# Fitting a nanobody to 5-hydroxyisourate hydrolase

The target is 5-hydroxyisourate hydrolase from Agaricomycetes fungi, possibly a single domain of the protein.

Target sequence: MSKSPITCHVLDSSIGRPAEGVAIQLQFFEPAKAEGDPDLFTPFAKGVTNSDGRCLDLLLPHEAKEMLHPGLYKIIFRTKEYFDRSNRESFYPWVEITFDLKNPNEHYHIPLLISPFSFTTYRGS

Starting nanobody: QLQLVESGGGLVQAGGSMRLSCAASRNINSYLMGWHRQAPGKQRELVAKIFGPYPDYADSVKGRFTISRDNTKNTVYLQMNSLKVEDTAVYYCAARDMLTKEEYWGQGTQVTVSS

Backbone model:
């Protein structure tokens, strides 16, 4: 059964709590068509993490059918603004994670553990 | 505001070919670009759309029409081959901003296919 195809979960590991209000953007990768041309990442969806630190509606199921194809994608987490709201210095201006979406009918969950000076991600489910 | 200007329409004999262009007033990378047409007395219908490198076509034009885009010129094209009298219509360029969901439309270009 198809689900929302791309979801994420942001945990503030420095306080052991979900990170609410993190702005997120999805981009798709378009390889250069000719040698010498630049590769492109093009934005096509955005969202904000909820009180559970999740963004479950980045791309609605009908939009997924229209837009998702096998290929490379990037998800961007605006983490500095999140730490700024609680007056914490942080090192990264944002976090970018590039992933390979080989089967657009599968679910891809992107967890992100953040603290002011580190982050960790892995292939979730 | 995104502005779209179509060109390339005109009169062509059945079986012929024609290429339409749609020039955008700014970068179109994040837009779902499309061509729609409206024949006399009929509702406007989608002909083709493209997002990134991925085109999609109405069944009635598959194999005959090709949509493409040139990001350096902010332009979308519709190559129309094997034209039929039934393809006669005003062709409109459209864009949907995938982040805001706003839609923009050109003023249209007439394509007339004579037998």
């Amino acid at each position: 059964m198809s689900k929302s195809p791309i979801t994420c979960h942001v945990l503030d590991s420095s306080i052991g709590r979900p990170a609410e209000g993190v702005a997120i953007q999805l981009q798709f990768f378009e390889p250069a068509k000719a040698e010498g041309d630049p590769d492109l990442f093009t934005p096509f969806a955005k969202g904000v993490t909820n009180s559970d630190g999740r963004c479950l509606d980045l791309l609605l199921p009908h939009e997924a059918k229209e837009m998702l194809h096998p290929g490379l994608y990037k998800i961007i987490f605006r983490t500095k603004e999140y730490f700024d709201r609680s007056n914490r210095e942080s090192f990264y201006p944002w976090v970018e994670i590039t992933f390979d979406l080989k089967n657009p009918n599968e679910h891809y969950h992107i967890p992100l553990l953040i603290s002011p000076f580190s982050f960790t991600t892995y292939r979730g489910s | 505001q995104l502005q779209l200007v179509e060109s390339g329409g005109g009169l062509v004999q059945a079986g012929g070919s024609m290429r339409l262009s749609c020039a955008a007033s700014r970068n179109i990378n994040s837009y779902l670009m499309g061509w729609h047409r409206q024949a006399p007395g009929k509702q406007r219908e989608l002909v083709a759309k493209i997002f990134g490198p991925y085109p999609d076509y109405a069944d009635s034009v598959k194999g005959r029409f090709t949509i493409s885009r040139d990001n350096t010129k902010n332009t979308v094209y519709l190559q129309m081959n094997s034209l039929k009298v039934e393809d006669t219509a005003v062709y409109y360029c459209a864009a949907r901003d995938m982040l805001t969901k706003e839609e923009y439309w050109g003023q249209g270009t007439q394509v007339t296919v004579s037998s």

The target's site combines a hydrophobic patch, formed by strand residues F28 and F44 and helix residue M67, with charged residues including E30, K46, E63 and E66. The nanobody meets it mainly through its CDR2 and CDR3 loops. Numbering runs sequentially along each chain, without an antibody scheme.

All structures and binding effects here are computed, and would need experiments to confirm them. Each round makes one mutation in the best design so far and is compared with that design.

## CDR2, CDR3 and the target's glutamates

Round 1. The binder's P53, in CDR2, only grazes the target's F28 and E30. Is P to M at position 53 a good idea or a bad idea for binding?

Prediction: Neither, really. Binding holds steady. Methionine rests against E30, while the binder's framework residue R69 loses its salt bridge to E30, so the changes may cancel. Proline stays.

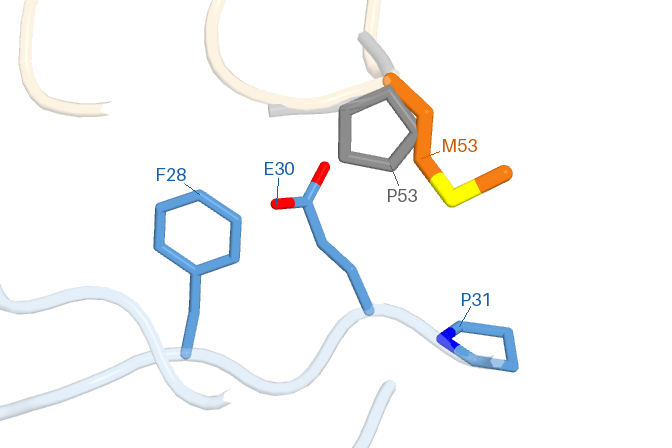
P to M at position 53, with the old side chain gray, the new one orange, and target residues F28, E30 and P31 blue. Each close-up shows one of several predicted models, with close polar atoms joined by dashes; the text counts only contacts that most of the models share.

Round 2. In CDR3, K101 forms a salt bridge with the target's E63. Good or bad for binding: K to R at position 101?

Prediction: Good, and the mutation is kept. Arginine retains the bridge, lies against the target's L60 and E63, and hydrogen-bonds to the backbone of its D57. The binder's M98 also reaches E63, although its R69 loses the E30 bridge. Arginine's broad, flat tip probably helps by engaging several partners at once.

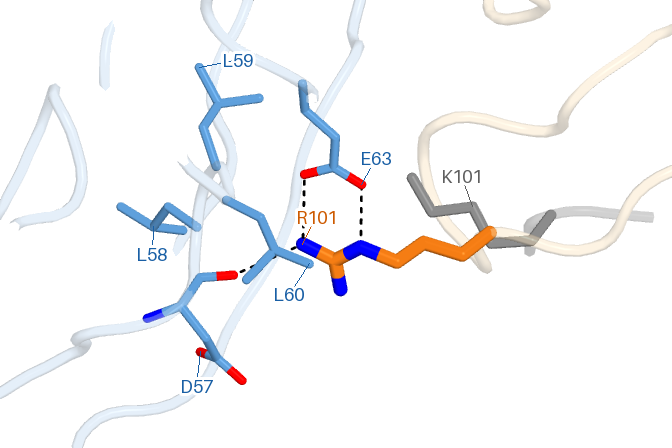
K to R at position 101, with target residues D57, L60 and E63.

Round 3. R96 in CDR3 pairs with the target's E66. Is complex formation favoured or disfavoured by R to M at position 96?

Prediction: Neither; formation is essentially unaffected, and arginine stays. Methionine gives up the salt bridge and just brushes the target's M67. The binder's M98 and L99 lose some contacts, while its R101 gains a hydrogen bond to the target's F44 backbone. The E66 bridge appears dispensable.

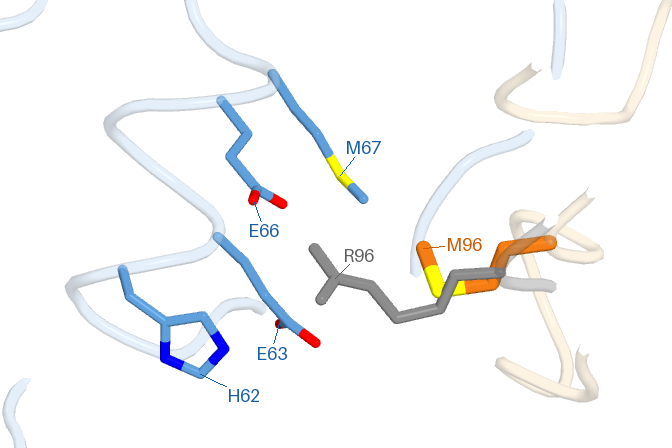
R to M at position 96, with target residues E63, E66 and M67.

## The binder's loops along the strands and helix

Round 4. N29 in CDR1 scarcely reaches the target's T42. N to R at position 29: good idea or bad idea?

Prediction: Neither, really. Binding is about level, so asparagine stays. Arginine contacts T42 and forms a salt bridge with the target's E30, but the cost of shedding water and fixing a flexible side chain may offset that.

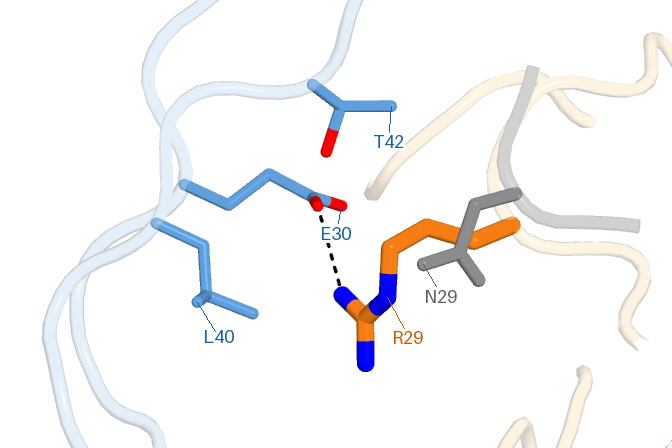
N to R at position 29, with target residues E30, L40 and T42.

Round 5. The binder's R101 engages the target's D57, L60 and E63. Good or bad for binding: R to Y at position 101?

Prediction: Very bad, so arginine stays. No reliable bound arrangement emerges, which leaves no new contacts to explain the drop.

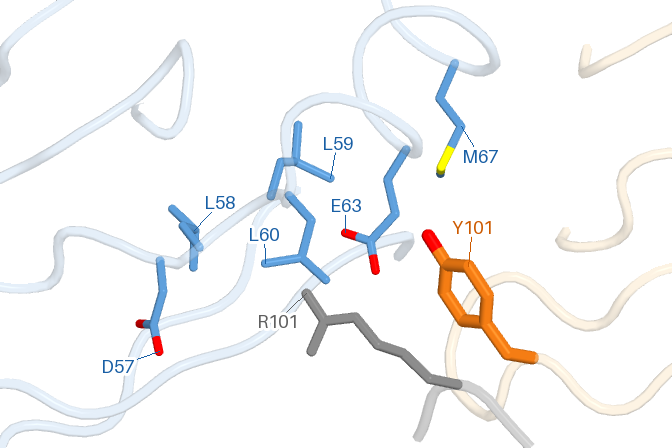
R to Y at position 101, with target residues D57, L60, E63 and M67.

Round 6. M98 in CDR3 lies against the target's F44, E63 and M67. Is complex formation favoured or disfavoured by M to I at position 98?

Prediction: Disfavoured, and the mutation is dropped. Isoleucine trades E63 for the target's P43, and the binder's L99 loses touch with F44. Branching close to the backbone may push this neighbour out of place.

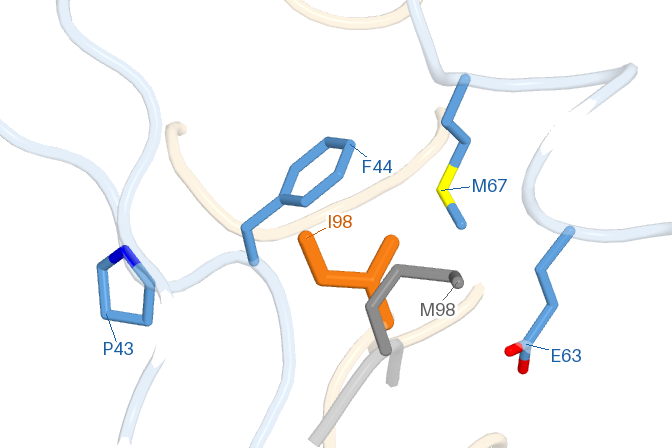
M to I at position 98, with target residues P43, F44, E63 and M67.

Round 7. In the best design so far, P53 rests on the target's E30. With the binder now carrying R101, is P to M at position 53 a good idea or a bad one?

Prediction: Neither. Binding hardly moves, and proline stays. Methionine meets the target's P31 instead, and the binder's L99 loses contact with the target's K46, apparently an even trade overall.

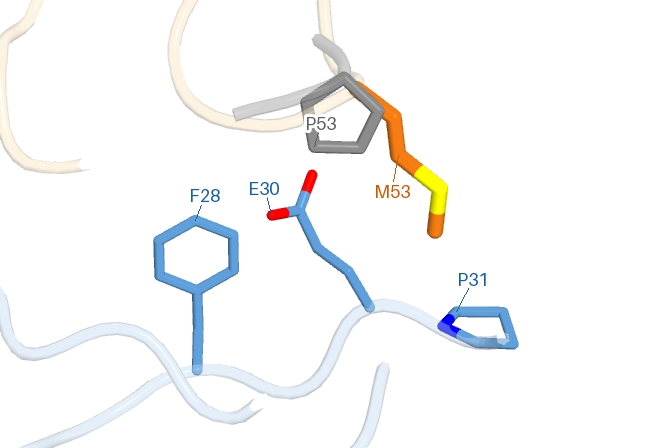
P to M at position 53, with target residues F28, E30 and P31.

Round 8. The binder's M98 still touches the target's F44, E63 and M67. Good or bad for binding: M to N at position 98?

Prediction: Good, and N98 is carried forward. Asparagine keeps F44 and M67 but adds no partner, so the contacts do not explain the gain. A compact side chain without isoleucine's early branch may simply suit the loop.

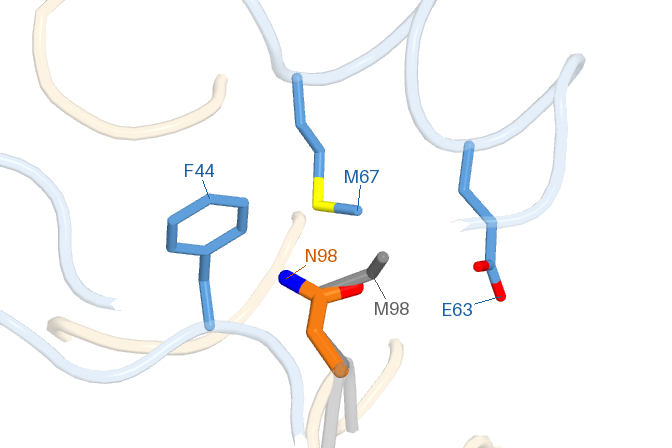
M to N at position 98, with target residues F44, E63 and M67.

## CDR3 against the helix

Round 9. The binder's R96 holds its salt bridge to the target's E66. Is complex formation favoured or disfavoured by R to F at position 96?

Prediction: Neither; formation is much the same, and arginine remains. Phenylalanine and the binder's L32 both settle against the target's M67, perhaps making up for the lost bridge with hydrophobic contact.

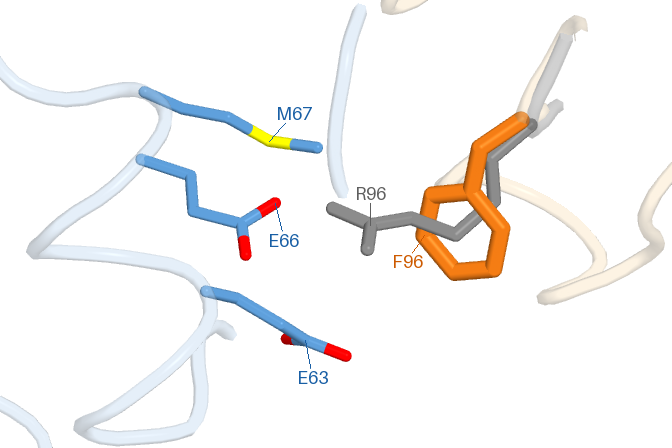
R to F at position 96, with target residues E63, E66 and M67.

Round 10. The binder's R101 spans the target's D57 backbone, L60 and E63. R to L at position 101: good idea or bad idea?

Prediction: Bad idea; binding drops sharply, and arginine stays. The nanobody cannot be placed with confidence. Leucine can supply neither the salt bridge nor the side-chain hydrogen bond, and may offer too little in exchange.

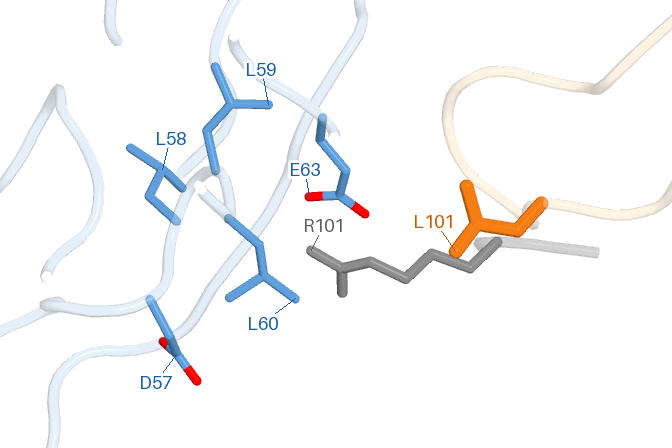
R to L at position 101, with target residues D57, L60 and E63.

Round 11. The binder's R101 starts with those same partners. Good or bad for binding: R to F at position 101?

Prediction: Neither good nor bad, so arginine remains. The ring lies against the target's E63 and M67, which may compensate for the lost polar bonds. The binder's N98 trades M67 for a hydrogen bond to the target's P43 backbone, and its L99 leaves the target's K46. These contacts do not explain why tyrosine, only a hydroxyl larger, fares so differently, though that round also had M98 in place of N98.

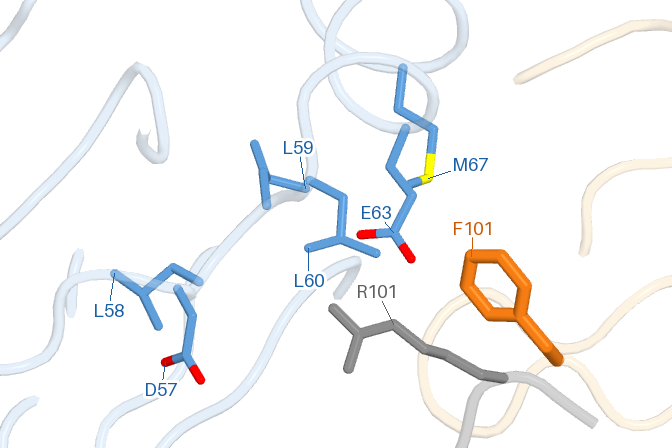
R to F at position 101, with target residues D57, L60, E63 and M67.

## The hydrophobic patch and its surroundings

Round 12. G52 in CDR2 skims the target's F28 and E30. Is complex formation favoured or disfavoured by G to A at position 52?

Prediction: Neither; formation changes little, and glycine stays. Alanine touches F28, but one methyl group probably buries too little surface to matter.

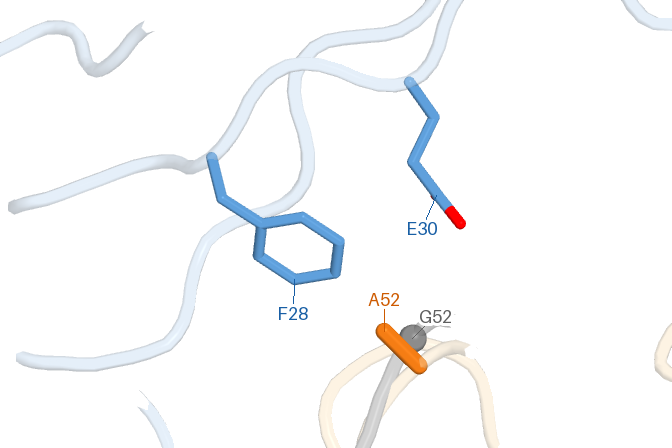
G to A at position 52, with target residues F28 and E30.

Round 13. S30 in CDR1 makes only faint contact with the target's T42 and P43. S to N at position 30: good idea or bad idea?

Prediction: Neither, really. Binding holds steady, and serine stays. Asparagine is just as loosely engaged, which may be why. Elsewhere, the binder's N98 swaps the target's M67 for a hydrogen bond to the P43 backbone, and its R101 loses the bond to the target's D57.

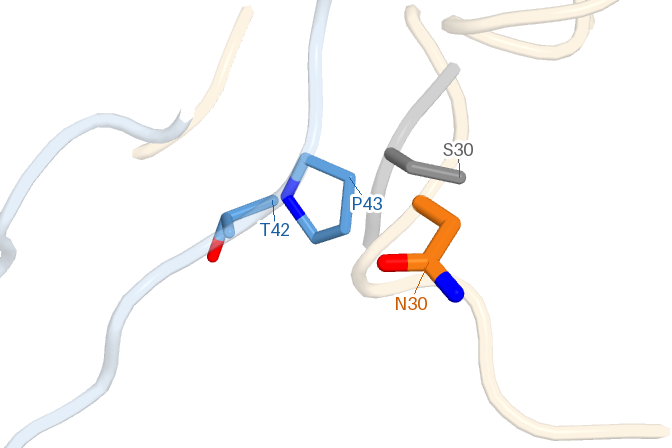
S to N at position 30, with target residues T42 and P43.

Round 14. In the best design so far, R101 still meets the target's D57, L60 and E63. Good or bad for binding: R to N at position 101?

Prediction: Very bad, and the mutation is discarded. The bound arrangement is too uncertain to read. Asparagine plausibly lacks both arginine's charged reach and phenylalanine's broad surface.

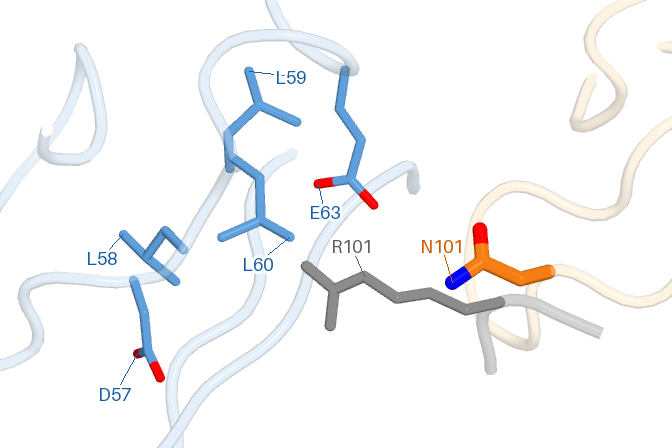
R to N at position 101, with target residues D57, L60 and E63.

Round 15. T100 in CDR3 has no lasting contact with the target. Is complex formation favoured or disfavoured by T to E at position 100?

Prediction: Favoured, and E100 is kept. Glutamate forms a salt bridge with the target's K46, while the binder's R96 switches from the target's E66 to E63. The gain likely comes from giving an idle position an oppositely charged partner.

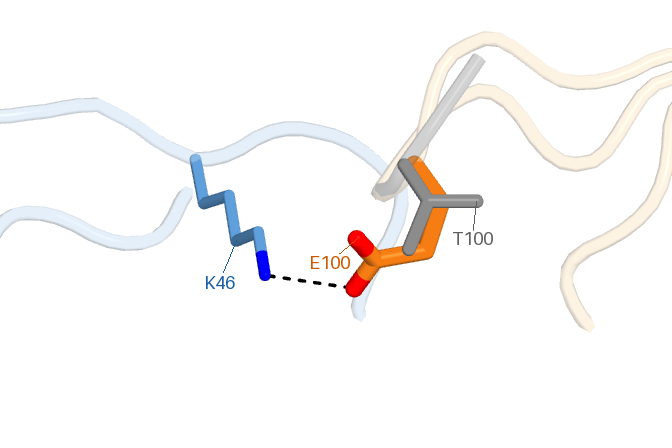
T to E at position 100, with target residue K46.

Round 16. F51 in CDR2 sits on the target's F28, F44 and M67. F to L at position 51: good idea or bad idea?

Prediction: Good idea; modelled affinity rises, and L51 is carried forward. Leucine keeps F28 and M67 but gives up F44. The binder's K49 and Y54 gain hydrogen bonds to the target's backbone at E66 and F29 respectively, and its L32 shifts from E66 to M67. The smaller side chain may let the loop seat more closely.

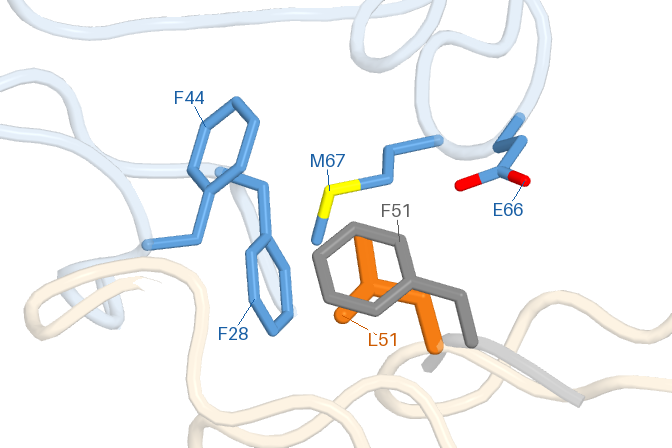
F to L at position 51, with target residues F28, F44, E66 and M67.

Round 17. The binder's S30 lightly brushes the target's T42, P43 and F44. Good or bad for binding: S to R at position 30?

Prediction: Neither good nor bad, so serine stays. Arginine only grazes T42 and P43, apparently finding no partner for its charge.

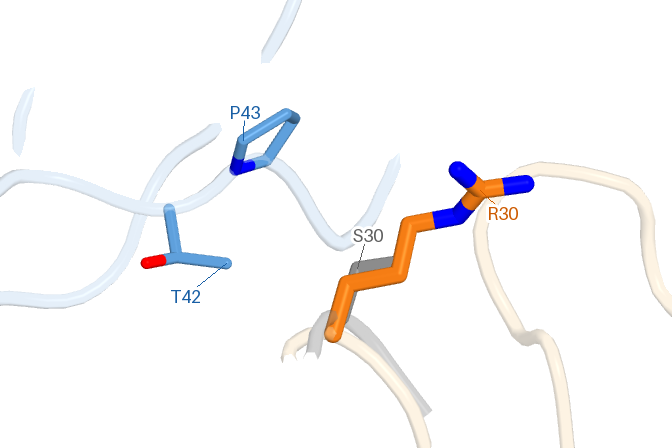
S to R at position 30, with target residues T42 and P43.

## The whole interface

The best design overall carries L51, N98, E100 and R101. It is predicted to bind far better than the starting nanobody, and its interface is modelled with confidence.

Final nanobody: QLQLVESGGGLVQAGGSMRLSCAASRNINSYLMGWHRQAPGKQRELVAKILGPYPDYADSVKGRFTISRDNTKNTVYLQMNSLKVEDTAVYYCAARDNLEREEYWGQGTQVTVSS

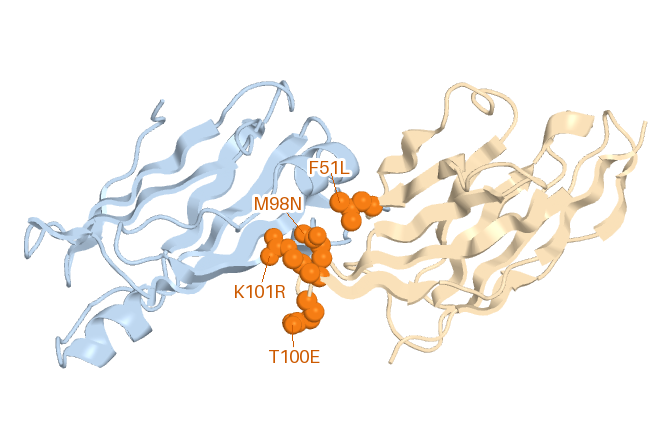
The final complex, with the target pale blue, the binder pale orange, and side chains that differ from the start as orange spheres.

In CDR3, the predictions favour arginine at 101 to reach the target's D57, L60 and E63, and glutamate at 100 to pair with its K46. Compact asparagine suits 98, where in the final complex it hydrogen-bonds to the target's F44 backbone. The binder's L99, never varied, covers the target's P43 to K46.

In CDR2, they favour leucine over phenylalanine at 51 against the target's F28 and M67, flanked by hydrogen bonds from the binder's K49 and Y54 to the target's backbone. The mutations tried at binder positions 29, 30, 52, 53 and 96 make little predicted difference, even when they add contacts. The predictions argue against isoleucine at 98, and strongly against tyrosine, leucine or asparagine at 101, where phenylalanine is the only replacement tried that roughly matches arginine.